A tryptophan on a beta strand was the landmark of this site, among neighboring strands and a short stretch of loop. Our target was large ribosomal subunit protein bL9 from an unclassified Verrucomicrobiota bacterium, or possibly one domain of it. Every effect I describe rested on how a predicted structure of the interface was rated, so structures and outcomes alike were computed, not measured.

The target sequence was: MAIEVLLMSDVPNLGSEGEIVHVAEGHARNYLFPRKLAAPASDAMKKQLEKMRKNREEEKKAKVEAAQEMAKRLDKVSITISAKTGDDGKLFGSVPAAQILDALKDQGFGSVDKKDVELDQPIKELGVFEIKIRLHPEVHGTVKVWVVEE

We started from this 92-residue minibinder: PSLSLEEILAELSKYIDEIMEAVPNNPELIAKAERAETDEEIRKVAKEILDLFPDIVSIFGDVDPRAIRAILSSLKRRAKSFIKEFKERRNQ

The predicted pose of the binder on its target:
Amino acid sequence: MAIEVLLMSDVPNLGSEGEIVHVAEGHARNYLFPRKLAAPASDAMKKQLEKMRKNREEEKKAKVEAAQEMAKRLDKVSITISAKTGDDGKLFGSVPAAQILDALKDQGFGSVDKKDVELDQPIKELGVFEIKIRLHPEVHGTVKVWVVEE
Amino acid sequence: PSLSLEEILAELSKYIDEIMEAVPNNPELIAKAERAETDEEIRKVAKEILDLFPDIVSIFGDVDPRAIRAILSSLKRRAKSFIKEFKERRNQ
Repeated sequence: MAIEVLLMSDVPNLGSEGEIVHVAEGHARNYLFPRKLAAPASDAMKKQLEKMRKNREEEKKAKVEAAQEMAKRLDKVSITISAKTGDDGKLFGSVPAAQILDALKDQGFGSVDKKDVELDQPIKELGVFEIKIRLHPEVHGTVKVWVVEE
Repeated sequence: PSLSLEEILAELSKYIDEIMEAVPNNPELIAKAERAETDEEIRKVAKEILDLFPDIVSIFGDVDPRAIRAILSSLKRRAKSFIKEFKERRNQ
């Protein structure tokens, strides 16, 4: 007869710590329980795990929704960066992602990290650029970045 | 009381996509922009471009040359991208 057990450790070919799996009663009693690899899963434990799954799923949805709202806010933001230019109109230096990040933080987007500013190479010219910002693995926003002469 | 550069750029951001859509239709203006060197030449080219968009002319009445240079730099890049795309379509 199969019973439900909670894995207390990773068990090869059976599951990971924290999973409830179905096993033969004899396997649980003679192998898993004595070695403290699993414990009997109670109805109360199953309900708690289901509640934890629901809460985690709701947290994932809330994070995606917050990122989508932040993307809408970014769409209305423009950033202005002044830079020195040489005789040919190219920047003397460049505008790296870190500088764009600093400007975003000044605009109230403090949760954005440097790696989330999707810039293949530093900006080396004057112009207006649409820069993608990763707000969540599934959600990107864009911001208008103006690079103007000092 | 004039608008600050940042205020001008924020307002221009609402229209920049429309301005950039003009590039395929007005390659002659982009060529003029590439040749413009002085502030006066740049302002003249910018006025010609802005005349294509009468609804936003009031915003650009006395636009800072730095904003104009940034727009022209991006128009130049878009013109190069358009020419590349046009050549690729003809080769297909």

The binder met the target with its first and fourth helices. Helix 1 lay against the target's tryptophan, Trp146, along with Thr80, Val128 and Lys144. Helix 4 also reached Trp146, and ran from Glu149 to the stretch between Glu125 and Phe129. Each design was made from the best one so far, which I'll call the parent sequence.

## Design 1: R66K

When we assessed R66K, the variant was predicted to bind far less strongly than the parent sequence. The binder's Arg66, on helix 4, had rested against the target's Glu149, and with lysine the complex had no reliable placement. Both side chains are positive, so charge was apparently not enough. Arginine's longer reach or broad, flat tip may have mattered.

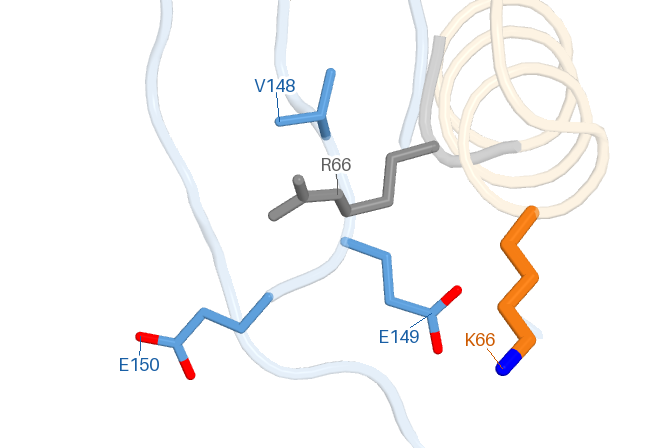
R66K is laid onto the parent's pose near Val148, Glu149 and Glu150, with the old side chain gray, the new one orange and the target's residues blue. The close-ups each come from a single predicted structure, whose polar contacts are dashed; the discussion ignores those that don't recur across predictions.

## Design 2: S13D

Against the parent sequence, S13D was predicted to leave a much poorer binder. Ser13 on the binder's helix 1 had touched the target's Lys144 and hydrogen-bonded to Trp146. An aspartate might have paired with that lysine, but no convincing complex emerged. I suspect this spot suited a small, neutral hydroxyl better than a larger, charged group.

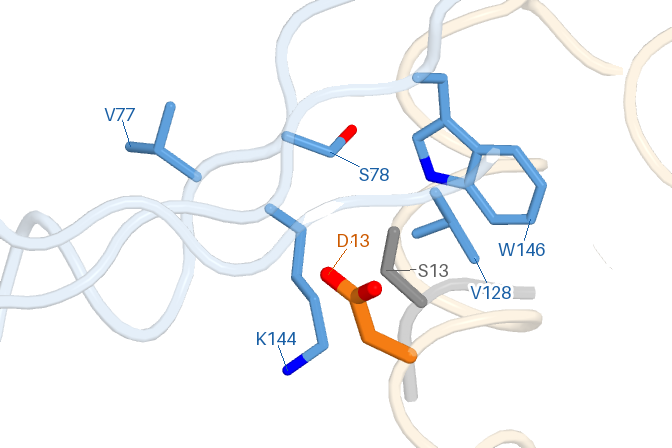
S13D is overlaid on the parent's pose, with the target's Ser78, Val128, Lys144 and Trp146 nearby.

## Design 3: S58R

Predicted binding after S58R was about the same. Position 58 sat in a binder loop, where neither serine nor arginine made lasting contact with the target. The added charge presumably had nothing to work on, and we kept serine.

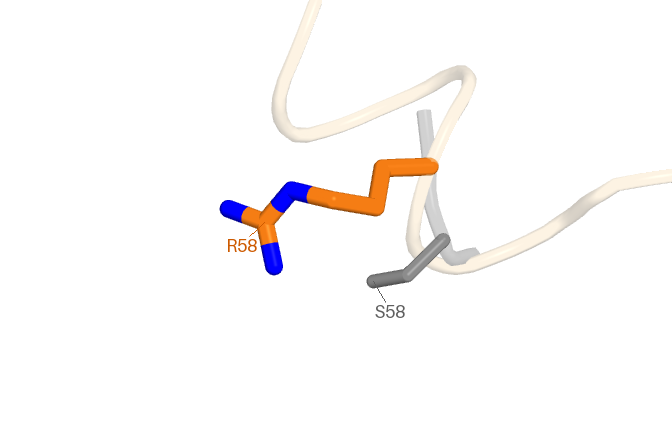
S58R is shown with no target residue close enough to draw.

## Design 4: L9E

I'd call L9E a heavy loser for predicted binding. The binder's Leu9, on helix 1, had nestled against the target's Thr80 and Trp146, and also made a backbone hydrogen bond with Trp146. The glutamate variant could not be placed with confidence. A carboxylate gives up favorable interactions with water when buried, and the tryptophan probably offered little in return.

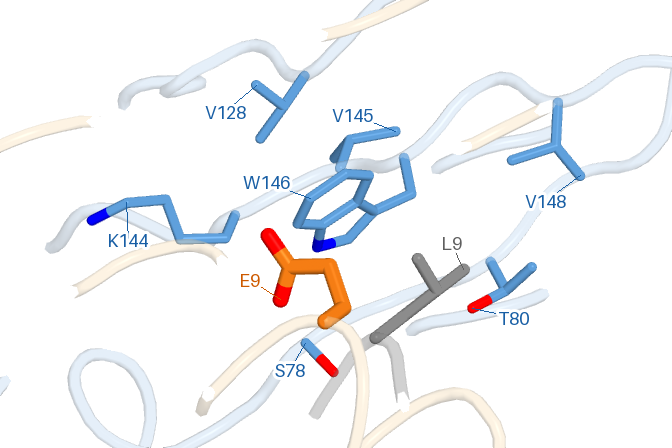
L9E is superimposed on the parent's pose among target residues including Thr80, Trp146 and Val148.

## Design 5: R77Y

In the R77Y variant, modelled recognition of the target was much poorer. Arg77 on the binder's helix 4 had formed a salt bridge with the target's Glu125, hydrogen-bonded to the backbone of Leu126 and leaned on Phe129. Tyrosine left the binding mode uncertain. Those contacts could not be assumed essential from one substitution, since a rigid ring might simply have fitted badly where a flexible chain had been.

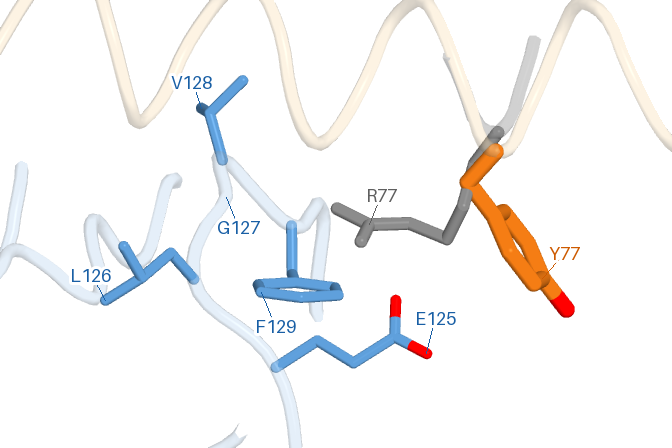
R77Y appears beside the target's Glu125 to Phe129 stretch.

## Design 6: R69Y

Assessed for binding, the R69Y variant was expected to hold the target far more weakly than the parent sequence. The binder's Arg69, also on helix 4, had made a salt bridge with the target's Glu149, and with tyrosine no dependable arrangement was found. The new ring or the reduced positive charge near that glutamate could have been responsible; the contacts did not say which.

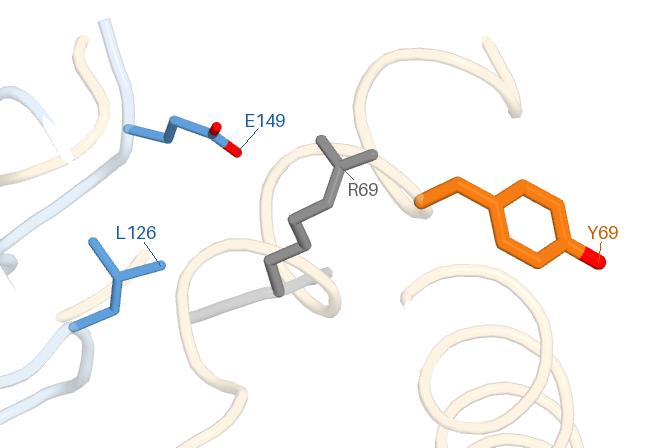
R69Y is laid onto the parent's pose near the target's Leu126 and Glu149.

## Design 7: E6R+L9V+I71L

Against the parent sequence, E6R+L9V+I71L was predicted to make a better binder. On helix 1, Glu6 had grazed the target's Thr80, whereas Arg6 just brushed Gln107. Val9 stayed against Trp146 but gave up leucine's Thr80 contact and backbone hydrogen bond. On helix 4, Leu71 met Trp146 as isoleucine had.

Elsewhere, the binder's Arg77 settled more closely against Glu125, while its Ala70 lost touch with Trp146 and its Arg69 no longer bridged to Glu149. That bridge was evidently dispensable here. Reshaping the aliphatic side chains around the tryptophan may have seated the helices better, but I could not credit any single change. All three were carried forward as the new parent sequence.

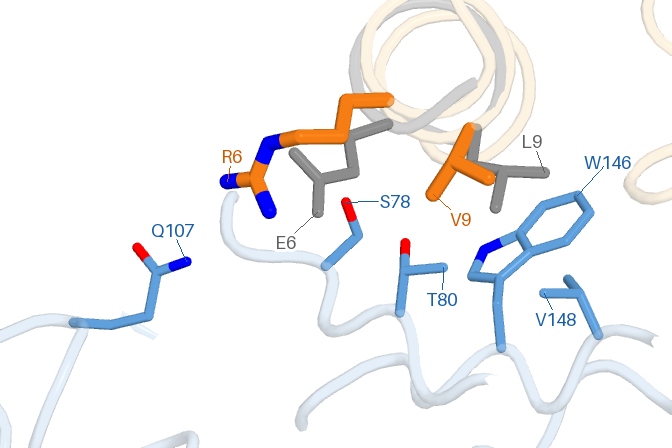
L9V and E6R are shown with target residues including Thr80, Gln107 and Trp146.

## Design 8: I16E+A70V+S74Y

Computed binding after I16E+A70V+S74Y was far weaker. In the parent sequence, Ile16 on helix 1 had covered the target's Val128 and Lys144. On helix 4, Ala70 had sat against Gly127, and Ser74 had hydrogen-bonded to the backbone of Val128. The variant had no credible docking position. It put charge on a hydrophobic contact and bulk at two close approaches to the target's strand, and any of these could have done the damage.

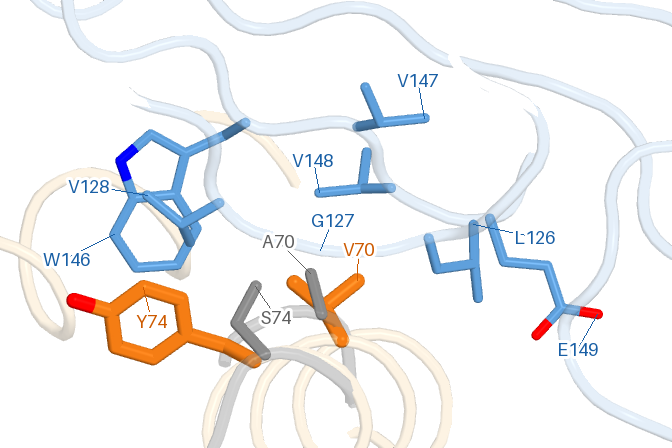
A70V and S74Y are seen near target residues including Leu126, Gly127, Val128 and Trp146.

## Design 9: M20R

I'd call M20R a loser for predicted binding. Met20 on the binder's helix 1 had made no consistent target contact, while arginine formed a salt bridge with the target's Glu130. The binder's Ser13 also gained a hydrogen bond to Ser78, and its Ser74 pressed against Val128. These gains did not explain the decline. Perhaps methionine helped support the binder's own fold, and we kept it.

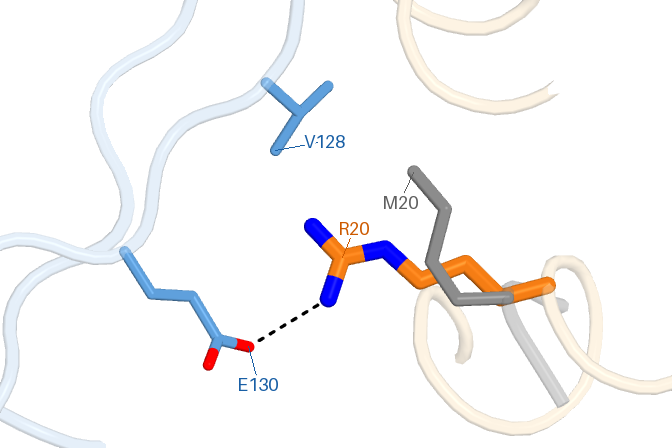
M20R is shown with the target's Val128 and Glu130.

## Design 10: S13M+A70L+R77Y

In the S13M+A70L+R77Y variant, predicted recognition of the target was far poorer, with no trustworthy model of the complex. Methionine removed the binder hydroxyl that had bonded to the target's Trp146, leucine added bulk opposite Gly127, and tyrosine replaced the arginine beside Glu125. R77Y alone had already been very costly in the starting design, so we learned little about the other two changes.

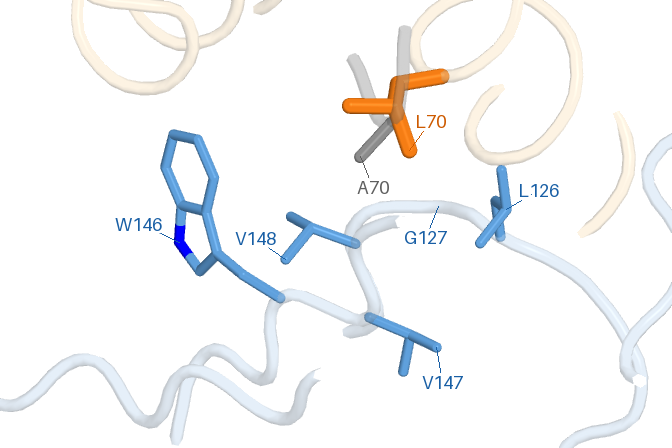
A70L is drawn among target residues including Leu126, Gly127 and Trp146.

## Design 11: R66K

We assessed R66K again, now in the updated parent sequence, and the variant was predicted to bind much less strongly. The binder's Arg66 had still been lying against the target's Glu149, and lysine again left the placement unresolved. Seeing this in two backgrounds strengthened the case for arginine's shape as well as its charge.

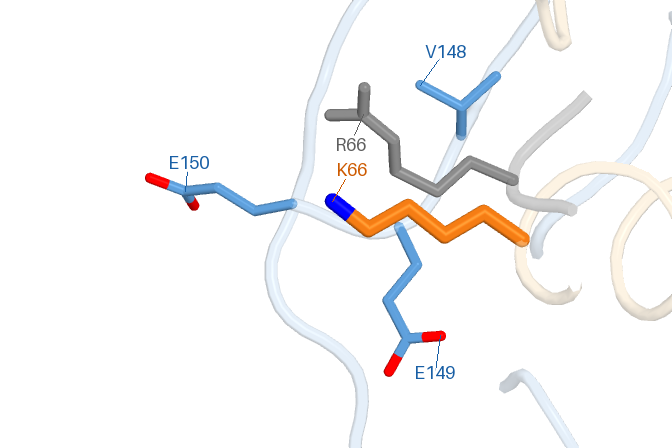
R66K sits near the target's Val148, Glu149 and Glu150.

## Design 12: L71F

Against the parent sequence, L71F was expected to yield a far poorer binder. The binder's Leu71 had touched the target's Trp146, and phenylalanine touched it too, so the contacts alone did not explain the drop. Aromatic rings often pair well, but my inference was that this space fitted isoleucine or leucine and was awkward for a wider, stiffer group.

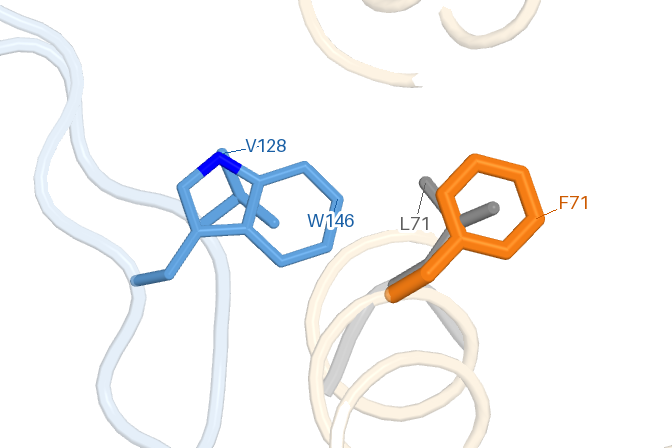
L71F is shown beside the target's Val128 and Trp146.

## Design 13: R77Q

Modelled binding after R77Q was essentially the same. The binder's Gln77 only skimmed the target's Glu125, giving up arginine's salt bridge, its hydrogen bond to the Leu126 backbone and its contact with Phe129. Those interactions apparently contributed less than their appearance suggested, and the earlier trouble with tyrosine more likely came from its ring. With nothing gained, Arg77 stayed.

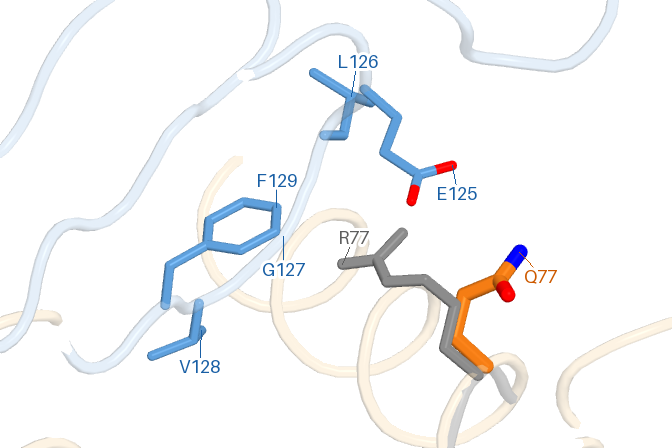
R77Q is drawn with target residues including Glu125, Leu126 and Phe129.

## Design 14: S73A

I'd call S73A a winner for predicted binding. Ser73 on the binder's helix 4 had touched the target's Leu126 and hydrogen-bonded to its backbone. Alanine lost the bond and kept the nonpolar contact. It favors helices more than serine does and has no hydroxyl to strip of water, either of which could have outweighed the loss. This design became the parent sequence.

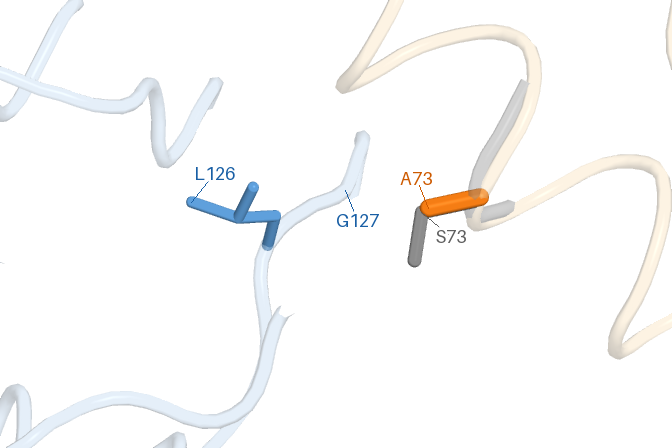
S73A appears next to the target's Leu126 and Gly127.

## Design 15: R6P

In the R6P variant, computed recognition of the target was intact, at about the level of the parent sequence. The binder's Arg6 had no persistent target contact in this parent, and proline only grazed the target's Thr80. Proline often disrupts helices, but was probably tolerated so near the start of helix 1. We did not carry it forward.

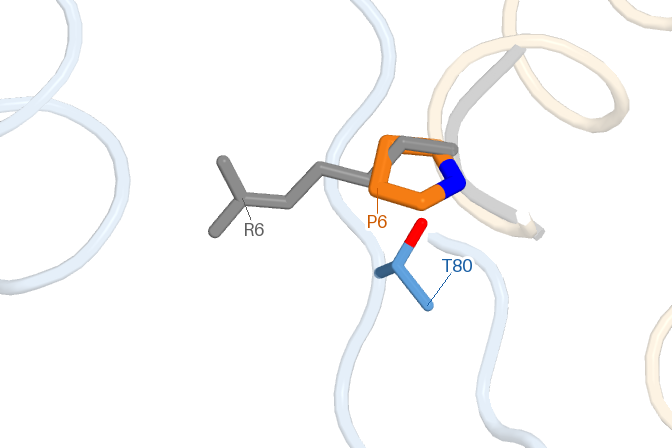
R6P is shown near the target's Thr80.

## Design 16: M20R+R66K+F86H

When M20R+R66K+F86H was assessed, the variant was predicted to bind far less strongly than the parent sequence, and its position on the target was uncertain. Of the three original binder residues, only Arg66 had steadily touched the target, at Glu149; Met20 and Phe86, the latter on helix 4, had not. M20R and R66K had each been harmful alone, so the effect of F86H remained unknown.

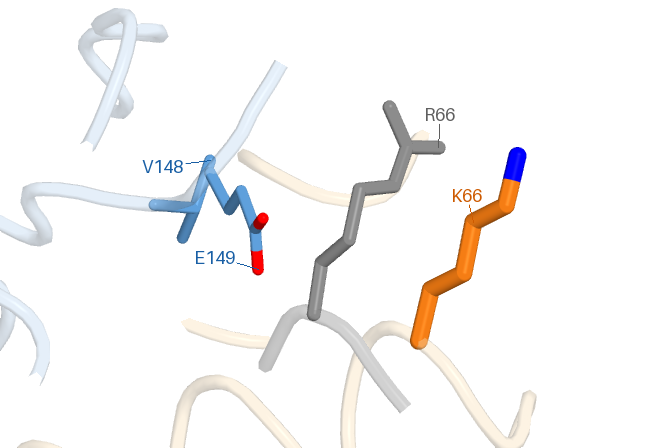
R66K is overlaid on the parent's pose by the target's Val148 and Glu149.

## Design 17: M20R

Against the parent sequence, which now included Ala73, M20R alone was predicted to leave a much poorer binder. This time no reliable complex formed in the model, so the earlier salt bridge to the target's Glu130 could not be confirmed. The binder's Met20 again had no steady target contact to lose, which pointed to an indirect role, though the contacts could not establish one.

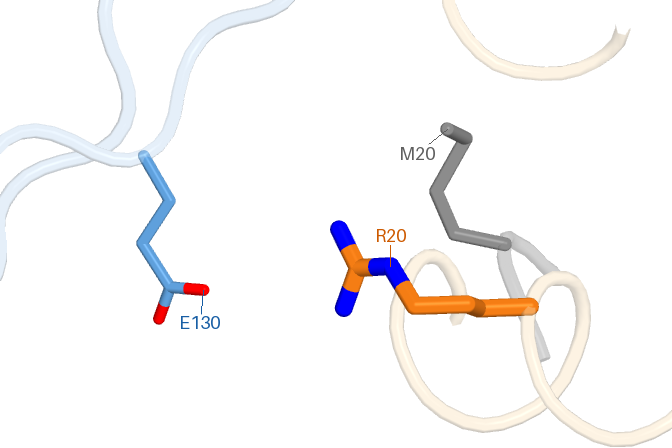
M20R is laid onto the parent's pose near the target's Glu130.

## Design 18: L5Y+V9I+A70Y

Predicted binding after L5Y+V9I+A70Y was far weaker, with no well-defined pose. In the parent sequence, Leu5 on helix 1 had rested on the target's Thr80, Val9 on Trp146 and Ala70 on Gly127. All three changes added bulk. Tyrosine opposite the glycine seemed the likeliest clash, but position 70 was never changed alone, so that remained a suspicion.

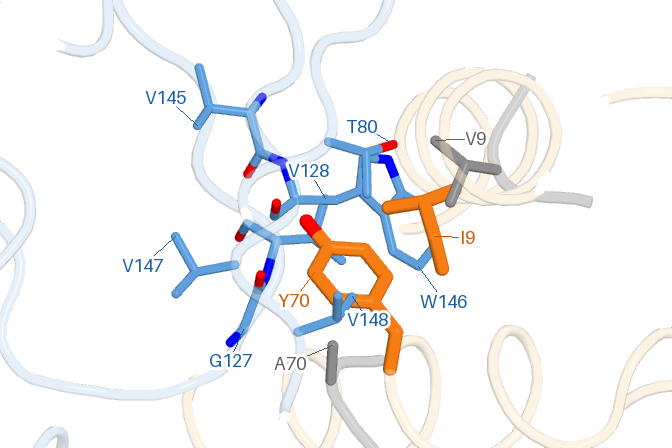
A70Y and V9I are superimposed on the parent's pose among target residues including Thr80, Gly127 and Trp146.

## What the target asked of a binder

The best design overall was design 14, which carried E6R+L9V+I71L+S73A and was predicted to bind far better than the start, with a confidently modelled interface.

Its sequence was: PSLSLREIVAELSKYIDEIMEAVPNNPELIAKAERAETDEEIRKVAKEILDLFPDIVSIFGDVDPRAIRALLASLKRRAKSFIKEFKERRNQ

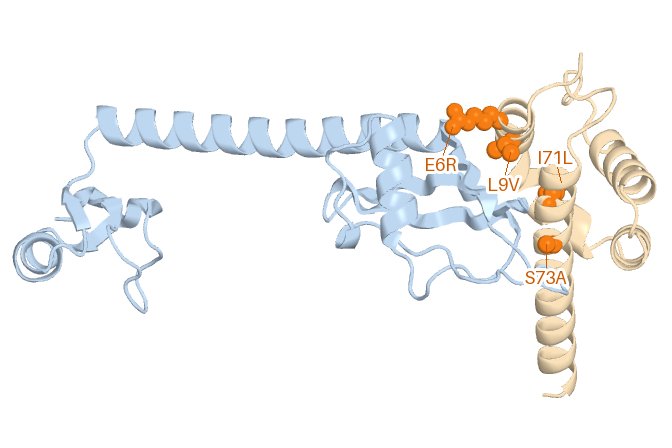
The whole final complex is shown with the target pale blue, the binder pale orange and the side chains that differ from the start as orange spheres.

The predictions favored a binder that surrounded the target's Trp146 with aliphatic side chains, here Val9, Leu12 and Leu71, plus a hydrogen bond from Ser13. Along helix 4 they favored small residues, with Ala70 against the target's Gly127, Ala73 against Leu126 and Ser74 bonded to the Val128 backbone. Only Ala73 among those three was tested by a single change.

At the target's Glu149, the predictions preferred arginine to lysine at binder position 66. The binder's Leu5 covered Thr80, its Ile16 covered Val128 and Lys144, and its Asp17 paired with Lys144 despite lying near the like-charged Glu130. Position 77 accepted arginine or glutamine, and positions 6 and 58 tolerated the single changes tried.

The predictions argued against acidic residues at binder positions 9 and 13, aromatic rings at 69, 71 and 77, arginine in place of Met20 and, more tentatively, extra bulk at 70 and 74. On the whole, they seemed to favor a close fit of modestly sized side chains over extra polar contacts.